Student: The target is an ArnR1-like winged helix-turn-helix domain-containing protein from Chlamydiota, and the binder is an antibody Fv.

Target: MSHKAHTADERFIICAYQALEALNDKEAPLNFYQVGEKAGITHKGVKAICKLLIQANFIKKISDEEIYLTQNGEQLALRLLDE

Starting design: VH: EVQLVESGGGLVKPGGSLRLSCAASGFTFSDYSMHWVRQTPEKRLEWVATINEDGDEKYFPDSVKGRFTISRDNAKNSLYLQMNSLRAEDTAVYYCARQDFGDSNKNVNGMSVWGQGTTVTVSS VL: DIVMTQTPLSLSVTPGQPASISCKSSQRSEFVLAELLLNWYLQKPGQSPQLLIYYLSDRLSGVPDRFSGSGSGTDFTLKISRVEAEDVGVYYCMQLHDYIYTFGGGTKVEIK

The predicted pose of the binder on its target:
């Protein structure tokens, strides 16, 4: 049985959730380039991923480099971690 | 009761303009992204526009980009679609829809509340 | 341009029998989450569309468990294990794919 490897977009949402856990603040703003780097994503790739995640309401954009993880985003991360 | 009611449809000539409204009630309107979706006479569903909760992000397909504008007034619980340079192919029933996420259905992600629609006919 | 193709265009089903509706995307998204952003809607006669399935396979509250969604890549399926009279209408898939919401062309389900 093989472990399911997460794709870049899945890793981004997981890493965002884990960053909030480490901060002990589910509503903290996150720098999405830093989240992307932790998830192994290029700066170009992370912008493309964030655009989709914003449109799907998994994250909310605060500024040019900062996002919030939405409640939907948190639930998606938990779902992915539980797989 | 959660409700969306569209209005402003009618008959308009090609090249004309029309403004649709959607009145929301029974929920905190400012917490939700909203969509306009139209249904053609052939019964195809077509996404037309999306606006986020604050109104600072707006999305359109190429077929209407530059001709249609979406806006909202959160103080009035109202969503709007401004349609300019109308064409025959814009003839449809126009629905407003609430993008649901994180309601009583847990992690719902979809257009779960729809209005009854308002009919736009573009004809000479 | 992304096209979502549904087959069959219509189904006539004996009550109590299963039904299966296919939805195929014209191309695979570079984002695998697009496979999860696949919803199913039902439009009953004379009504507005209503959400049935979101996140590929999750039923909205109040949707009977005889409805199930599945799929991966470009191929998605809605199954109804035992069709009932209230299931009549047009079924649409929809995907958020490459920043565009695209609906399938619809599948009409009727009772024979």
């Amino acid at each position: 049985m093989s472990h399911k490897a997460h794709t870049a977009d899945e890793r981004f949402i997981i890493c965002a959730y884990q960053a909030l856990e480490a901060l002990n603040d589910k509503e903290a703003p996150l720098n999405f380039y830093q989240v992307g780097e932790k998830a192994g994503i290029t700066h170009k790739g992370v912008k493309a991923i964030c655009k989709l995640l914003i449109q799907a309401n998994f994250i909310k954009k605060i500024s040019d480099e900062e996002i919030y993880l939405t409640q939907n985003g948190e639930q998606l991360a938990l779902r992915l971690l539980d797989e | 009761e959660v409700q969306l009611v569209e209005s402003g449809g009618g008959l308009v000539k090609p090249g004309g303009s029309l403004r649709l409204s959607c009145a929301a009630s029974g929920f905190t309107f400012s917490d939700y992204s909203m969509h306009w979706v139209r249904q053609t006479p052939e019964k195809r569903l077509e996404w037309v526009a999306t606006i986020n909760e604050d109104g600072d992000e707006k999305y359109f397909p190429d077929s209407v980009k530059g001709r249609f504008t979406i806006s909202r007034d959160n103080a009035k619980n109202s969503l709007y679609l401004q349609m300019n340079s109308l064409r025959a192919e814009d003839t449809a029933v126009y629905y407003c829809a609430r993008q649901d996420f994180g309601d009583s259905n847990k992690n719902v992600n979809g257009m779960s509340v729809w209005g009854q629609g308002t009919t736009v006919t573009v004809s000479s | 341009d992304i096209v979502m193709t549904q087959t069959p265009l219509s189904l006539s089903v004996t009550p109590g029998q299963p039904a299966s509706i296919s939805c195929k995307s014209s191309q695979r998204s570079e984002f695998v989450l697009a496979e999860l952003l696949l919803n199913w809607y039902l439009q009953k006669p004379g009504q507005s569309p209503q959400l049935l399935i979101y996140y590929l396979s999750d039923r909205l509250s109040g949707v009977p468990d005889r409805f199930s969604g599945s799929g991966s890549g470009t191929d998605f399926t809605l199954k109804i294990s035992r069709v009932e009279a209230e299931d009549v209408g047009v079924y649409y898939c929809m995907q958020l794919h490459d920043y565009i919401y695209t609906f399938g062309g619809g599948t009409k389900v009727e009772i024979k």

How does this design sit?

Tutor: All structures and outcomes here are computed, not measured, so real binding may differ. Numbering runs sequentially along each chain, not by an antibody scheme. I label binder residues heavy or light; the rest are the target's.

In CDR-L1, light Phe31 rests against Asp9, Ala48, Ile49 and Leu52, while the backbones of light Val32 and light Leu33 hydrogen-bond to Asp9. CDR-L3 gathers around Gln55, light Tyr55 meets Phe58, and heavy Glu53 forms a salt bridge with Lys60.

Student: For the first step, is it correct that heavy Phe101 to Asn outperforms the start?

Tutor: Correct; it is predicted to do far better and becomes the current lead. The ring lies against Asn57 in a target loop, which the asparagine only grazes. A small polar group may suit that polar spot, though the contacts hardly explain so large a gain.

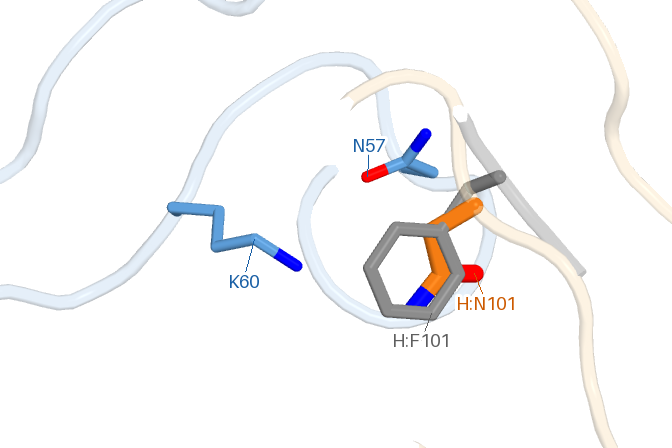
Heavy Phe101 to Asn near Asn57 and Lys60, with the old side chain overlaid in gray, the new in orange and target residues in blue. Here and below, any dashes link polar atoms that lie close in one sampled model; the text counts only contacts that most of the models share.

Student: What verdict would you give light Leu33 to Arg with light Tyr55 to Thr?

Tutor: Unfavourable; predicted binding goes down. Arginine gains salt bridges with Glu10 and Glu83 but gives up leucine's contact with Leu76. Threonine loses Phe58, and light Phe31 slips off Ala48 and Ile49. The charge pairs apparently cannot repay the lost packing, though either mutation could be responsible.

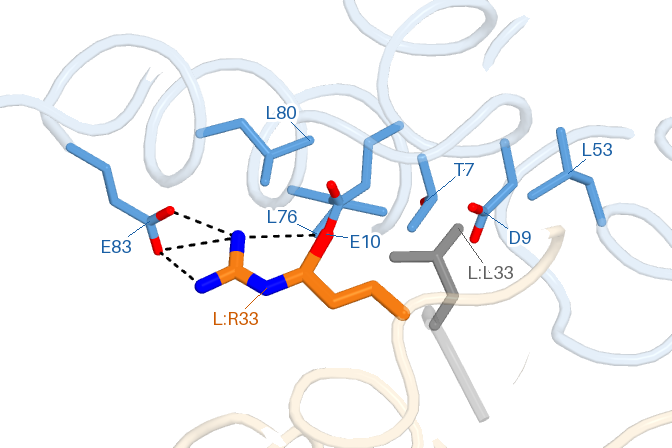
Light Leu33 to Arg, with Asp9, Glu10, Leu76, Leu80 and Glu83.

Student: Is light Tyr55 to Gln with light Tyr99 to Met an improvement?

Tutor: No, it is a predicted setback. Glutamine only brushes Phe58. Methionine still lies against Lys51 and Leu52 but lacks tyrosine's hydrogen bond to the Ala48 backbone. Either loss could matter.

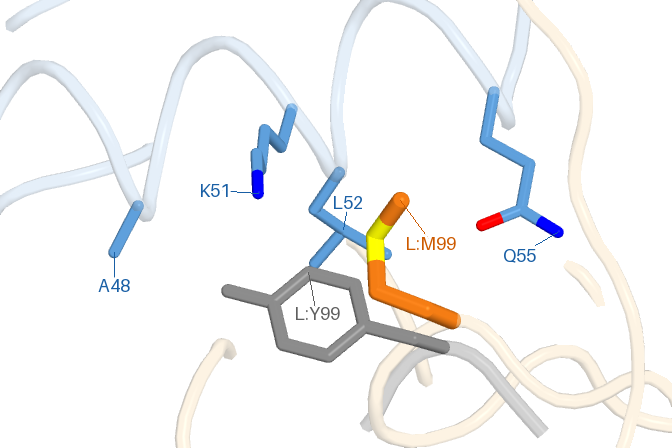
Light Tyr99 to Met, with Ala48, Lys51, Leu52 and Gln55.

Student: Does light Glu35 to Pro reduce binding?

Tutor: No, it increases predicted binding and is carried forward. Neither residue has a lasting target contact, so the effect is probably indirect, perhaps through proline reshaping CDR-L1. Among other shifts, light Leu36 takes over Phe58 from light Leu37 and light Asp98 pairs with Lys51, while heavy Asn109 loses its hydrogen bond to Ala56.

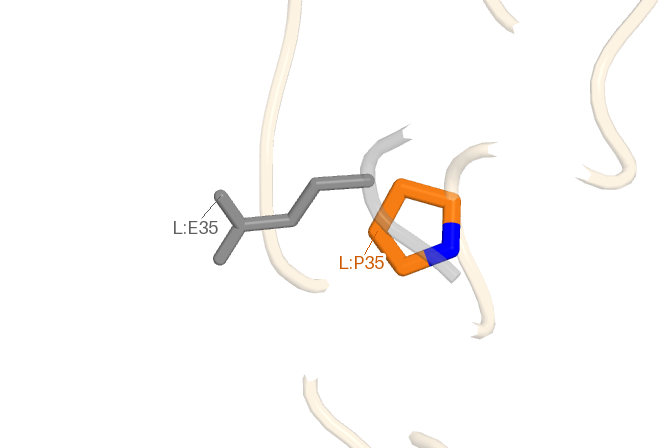
Light Glu35 to Pro, with no target residue close enough to draw.

Student: How does heavy Asn109 to Leu fare against the current lead?

Tutor: It fares far worse in the predictions. Asparagine skims Ala56 and Asn57; leucine settles against Ala56, while heavy Asn101 loses the contact it has with Asn57 in the current lead. A greasy side chain may disturb how CDR-H3 meets this loop's polar groups.

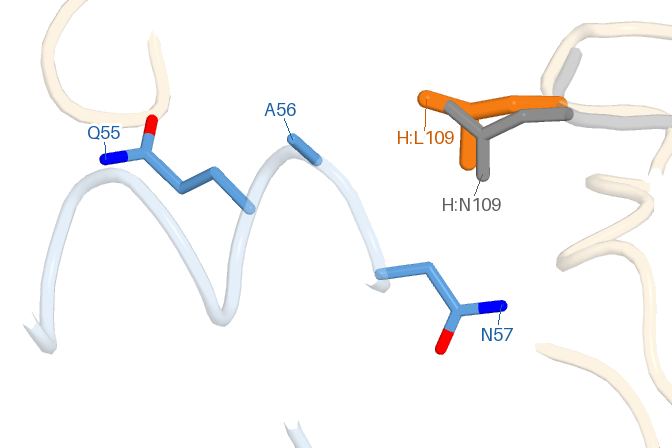
Heavy Asn109 to Leu, with Gln55, Ala56 and Asn57.

Student: Is it correct that heavy Gly102 to Glu with light Tyr55 to Ile outperforms the current lead?

Tutor: Incorrect; it is predicted to underperform badly. In the current lead, light Tyr55 lies against Phe58 and hydrogen-bonds to Asn72 and the Ala56 backbone, while the glycine grazes Asn57, Gln71 and Asn72. Isoleucine's side chain cannot make those bonds, and glutamate may crowd the site. That is conjecture, since the variant cannot be placed reliably.

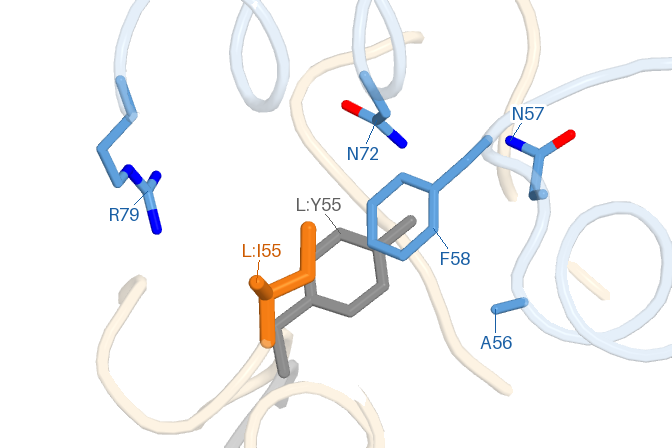
Light Tyr55 to Ile, with Ala56, Phe58 and Asn72.

Student: What is your verdict on light Tyr99 to Asn?

Tutor: Unfavourable; expected binding drops. The backbone hydrogen bond to Gln55 survives, but packing against Lys51 and Gln55 disappears. Asparagine seems too short to cover this helix as the ring does.

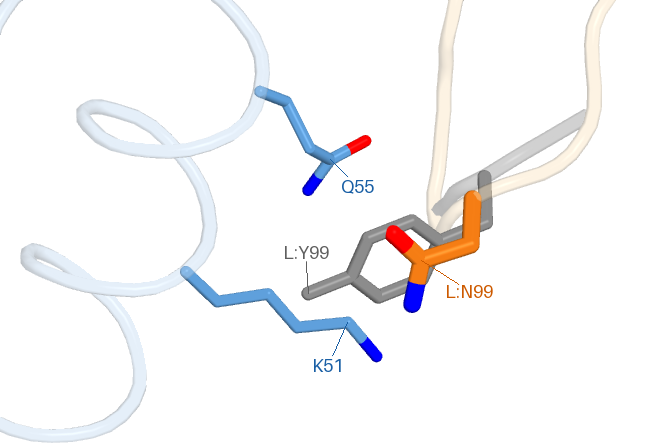
Light Tyr99 to Asn, with Lys51 and Gln55.

Student: Is heavy Lys106 to Asn with light Val32 to Arg an improvement?

Tutor: Yes, a predicted improvement, and both join the current lead. Arginine keeps valine's contacts with Thr7, Asp9 and Glu10 and adds a salt bridge to Glu10. Asparagine touches Gln71 less than lysine does, while heavy Asp103 gains a backbone hydrogen bond there. Positive charge plausibly suits the acidic patch, but this step cannot separate the mutations.

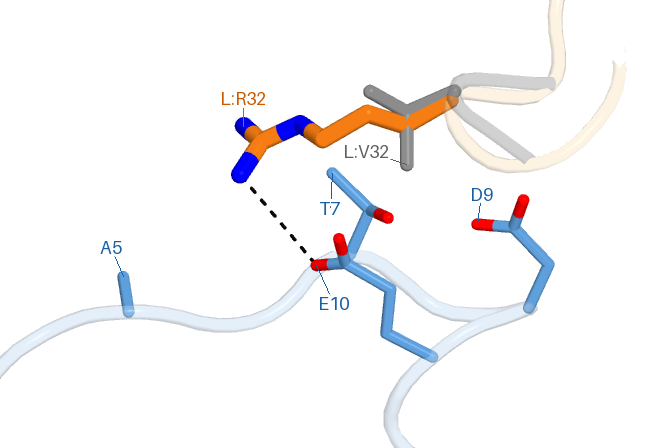
Light Val32 to Arg, with Thr7, Asp9 and Glu10.

Student: Does light His97 to Leu with light Tyr99 to Asn reduce binding?

Tutor: Yes, it sharply reduces modelled binding. Histidine and leucine alike hardly reach Gln55, while the asparagine loses both tyrosine's packing and its backbone hydrogen bond to Gln55. That bond survives with asparagine alone, so leucine may add to the damage, although the current lead has since changed.

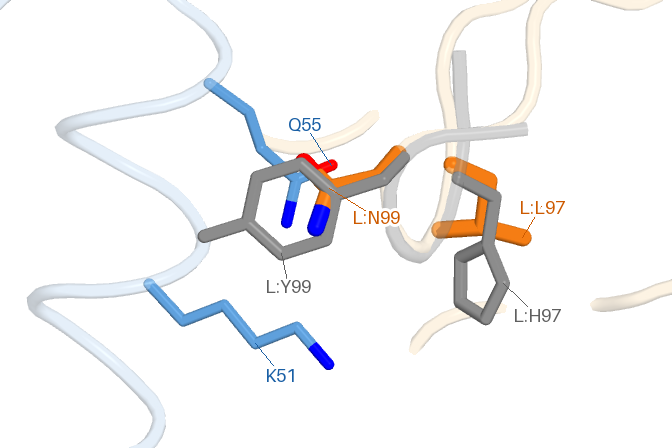
Light His97 to Leu and light Tyr99 to Asn, with Lys51 and Gln55.

Student: Briefly, how does light Leu33 to Asn fare?

Tutor: It is predicted to fare far worse. Leucine nestles against Asp9, Glu10 and Leu76, whereas the variant has no dependable placement. Asparagine is similar in size but polar, which suggests that this spot needs a nonpolar surface.

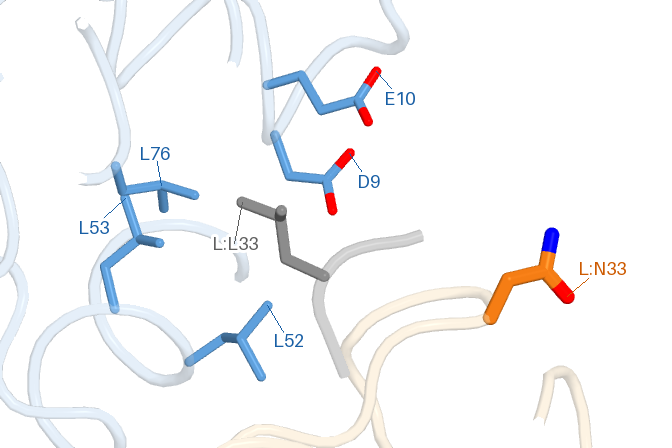
Light Leu33 to Asn laid onto the earlier pose, with Asp9, Glu10, Leu52, Leu53 and Leu76.

Student: Is it correct that heavy Asp56 to Ser outperforms the current lead?

Tutor: Incorrect; computed performance is on par, so aspartate stays. Neither side chain at this CDR-H2 position engages the target steadily, which probably explains the tolerance.

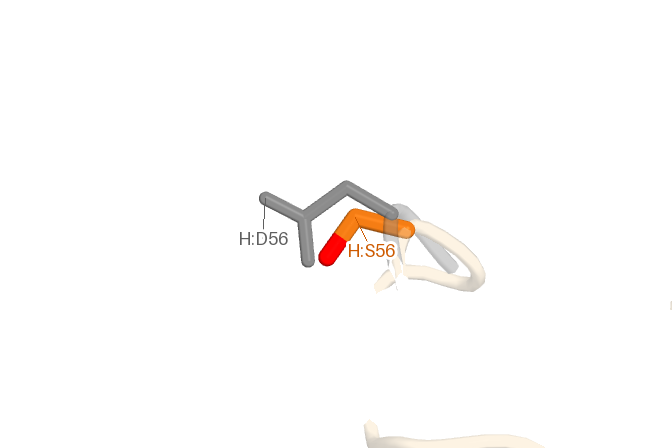
Heavy Asp56 to Ser, with no target residue close enough to draw.

Student: What verdict goes to light Leu33 to Phe with light Asp58 to Glu?

Tutor: Strongly unfavourable; predicted binding falls steeply. Yet phenylalanine keeps leucine's partners and adds Ile13, Leu53 and Leu80, and glutamate turns a faint touch on Arg79 into a salt bridge. Elsewhere, heavy Asp103 loses Gln71, heavy Asn107 loses Asn72 and light Leu36 loses Leu76. Either larger side chain may be levering other loops away.

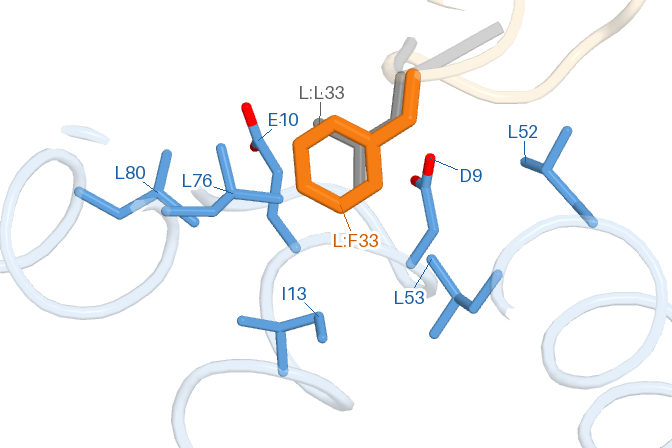
Light Leu33 to Phe, with Asp9, Glu10, Ile13, Leu53, Leu76 and Leu80.

Student: Is light Phe31 to Tyr with light Tyr99 to Asn an improvement?

Tutor: No, it is predicted to bind less well. The new tyrosine keeps Asp9, Ile49 and Leu52 but loses Ala48, and asparagine again gives up packing against Lys51 and Gln55. The asparagine alone might account for the decline.

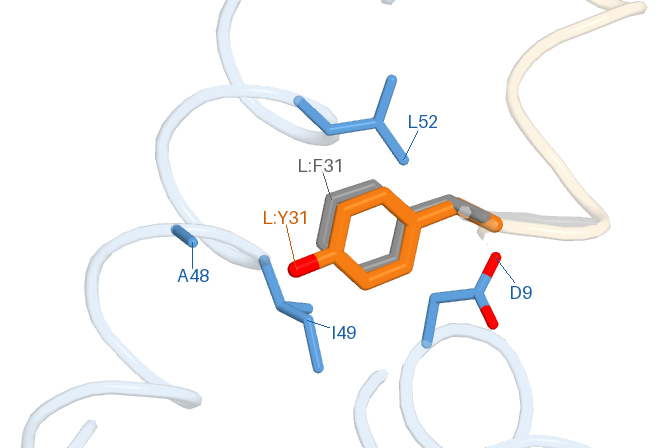
Light Phe31 to Tyr, with Asp9, Ala48, Ile49 and Leu52.

Student: Does heavy Gly102 to Asp with light Phe31 to Tyr reduce binding?

Tutor: Yes, it lowers expected binding. Aspartate, like glycine, only brushes Asn72, and tyrosine again misses Ala48. Heavy Ser104 gains a backbone hydrogen bond to Gln71, but light Leu36 leaves Leu76. A hydroxyl may suit the ring's largely nonpolar patch poorly, though neither mutation is tested alone.

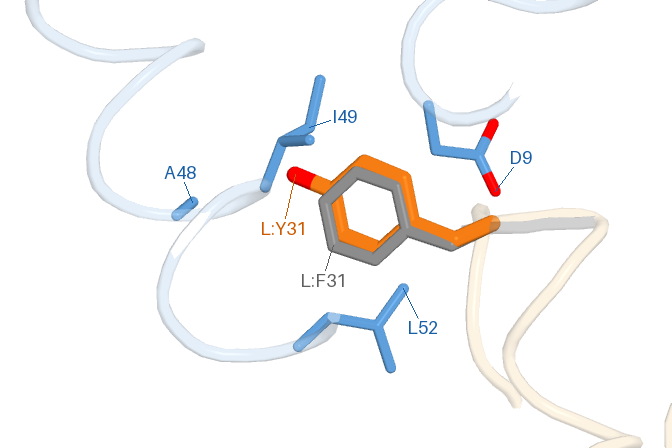
Light Phe31 to Tyr beside Asp9, Ala48, Ile49 and Leu52.

Student: How does light Arg32 to Lys with light Pro35 to Glu fare?

Tutor: It fares better in the predictions and becomes the current lead. Lysine keeps the contacts with Thr7, Asp9 and Glu10, but not arginine's salt bridge. The restored glutamate, like proline, has no stable target partner, and light Leu37 loses Gln55. These contacts do not explain the gain, but neither the bridge nor the proline appears essential.

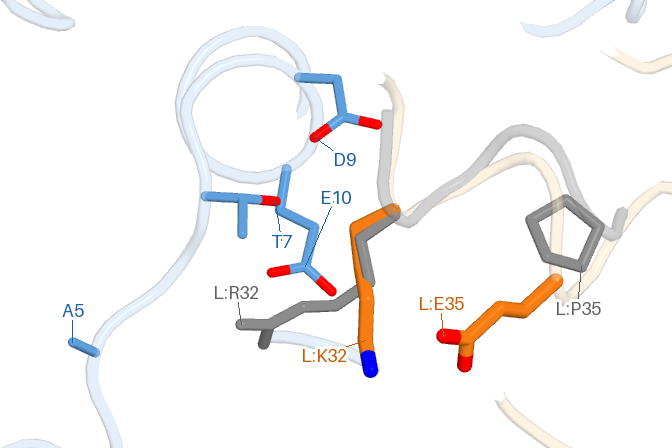
Light Arg32 to Lys and light Pro35 to Glu, with Thr7, Asp9 and Glu10.

Student: Which design is best overall?

Tutor: That one, which is predicted to bind far better than the start. Its net mutations are heavy Phe101 to Asn, heavy Lys106 to Asn and light Val32 to Lys.

Final design: VH: EVQLVESGGGLVKPGGSLRLSCAASGFTFSDYSMHWVRQTPEKRLEWVATINEDGDEKYFPDSVKGRFTISRDNAKNSLYLQMNSLRAEDTAVYYCARQDNGDSNNNVNGMSVWGQGTTVTVSS VL: DIVMTQTPLSLSVTPGQPASISCKSSQRSEFKLAELLLNWYLQKPGQSPQLLIYYLSDRLSGVPDRFSGSGSGTDFTLKISRVEAEDVGVYYCMQLHDYIYTFGGGTKVEIK

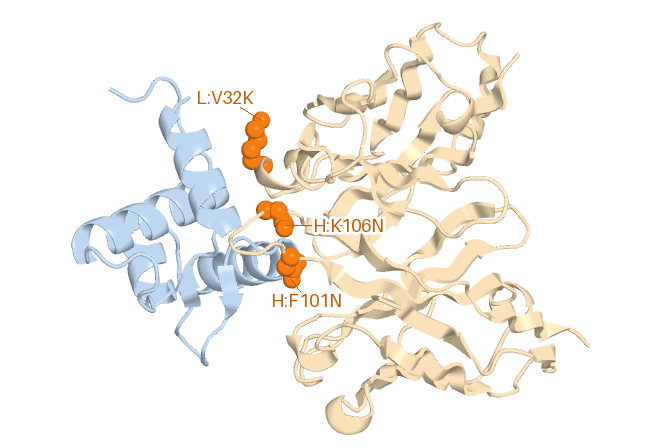
The final complex, with the target pale blue, the binder pale orange and side chains that differ from the start as orange spheres.

Student: What does this target want from a binder?

Tutor: The predictions favor well-fitted nonpolar side chains against its helices: light Phe31 on Ala48, Ile49 and Leu52, and light Leu33 on Leu76. Between them, light position 32 accommodates a long, positive side chain beside Glu10 while its backbone holds Asp9.

They also favor tyrosines that both pack and hydrogen-bond, with light Tyr55 at Phe58 and Asn72, and light Tyr99 along Ala48, Lys51 and Leu52. The Ala56 and Asn57 region appears to prefer small polar partners, heavy Asn109 and heavy Asn101. Nearby, heavy Glu53 and heavy Glu57 pair with Lys60 and Lys61.

The clearest things to avoid are large greasy residues at heavy 101 or 109, and asparagine at light 33 or 99. Paired mutations also caution, less conclusively, against enlarging light Leu33, replacing light Phe31 or light Tyr55, and putting an acid at heavy Gly102. Extra contacts or salt bridges are not favored when existing packing is lost along the way.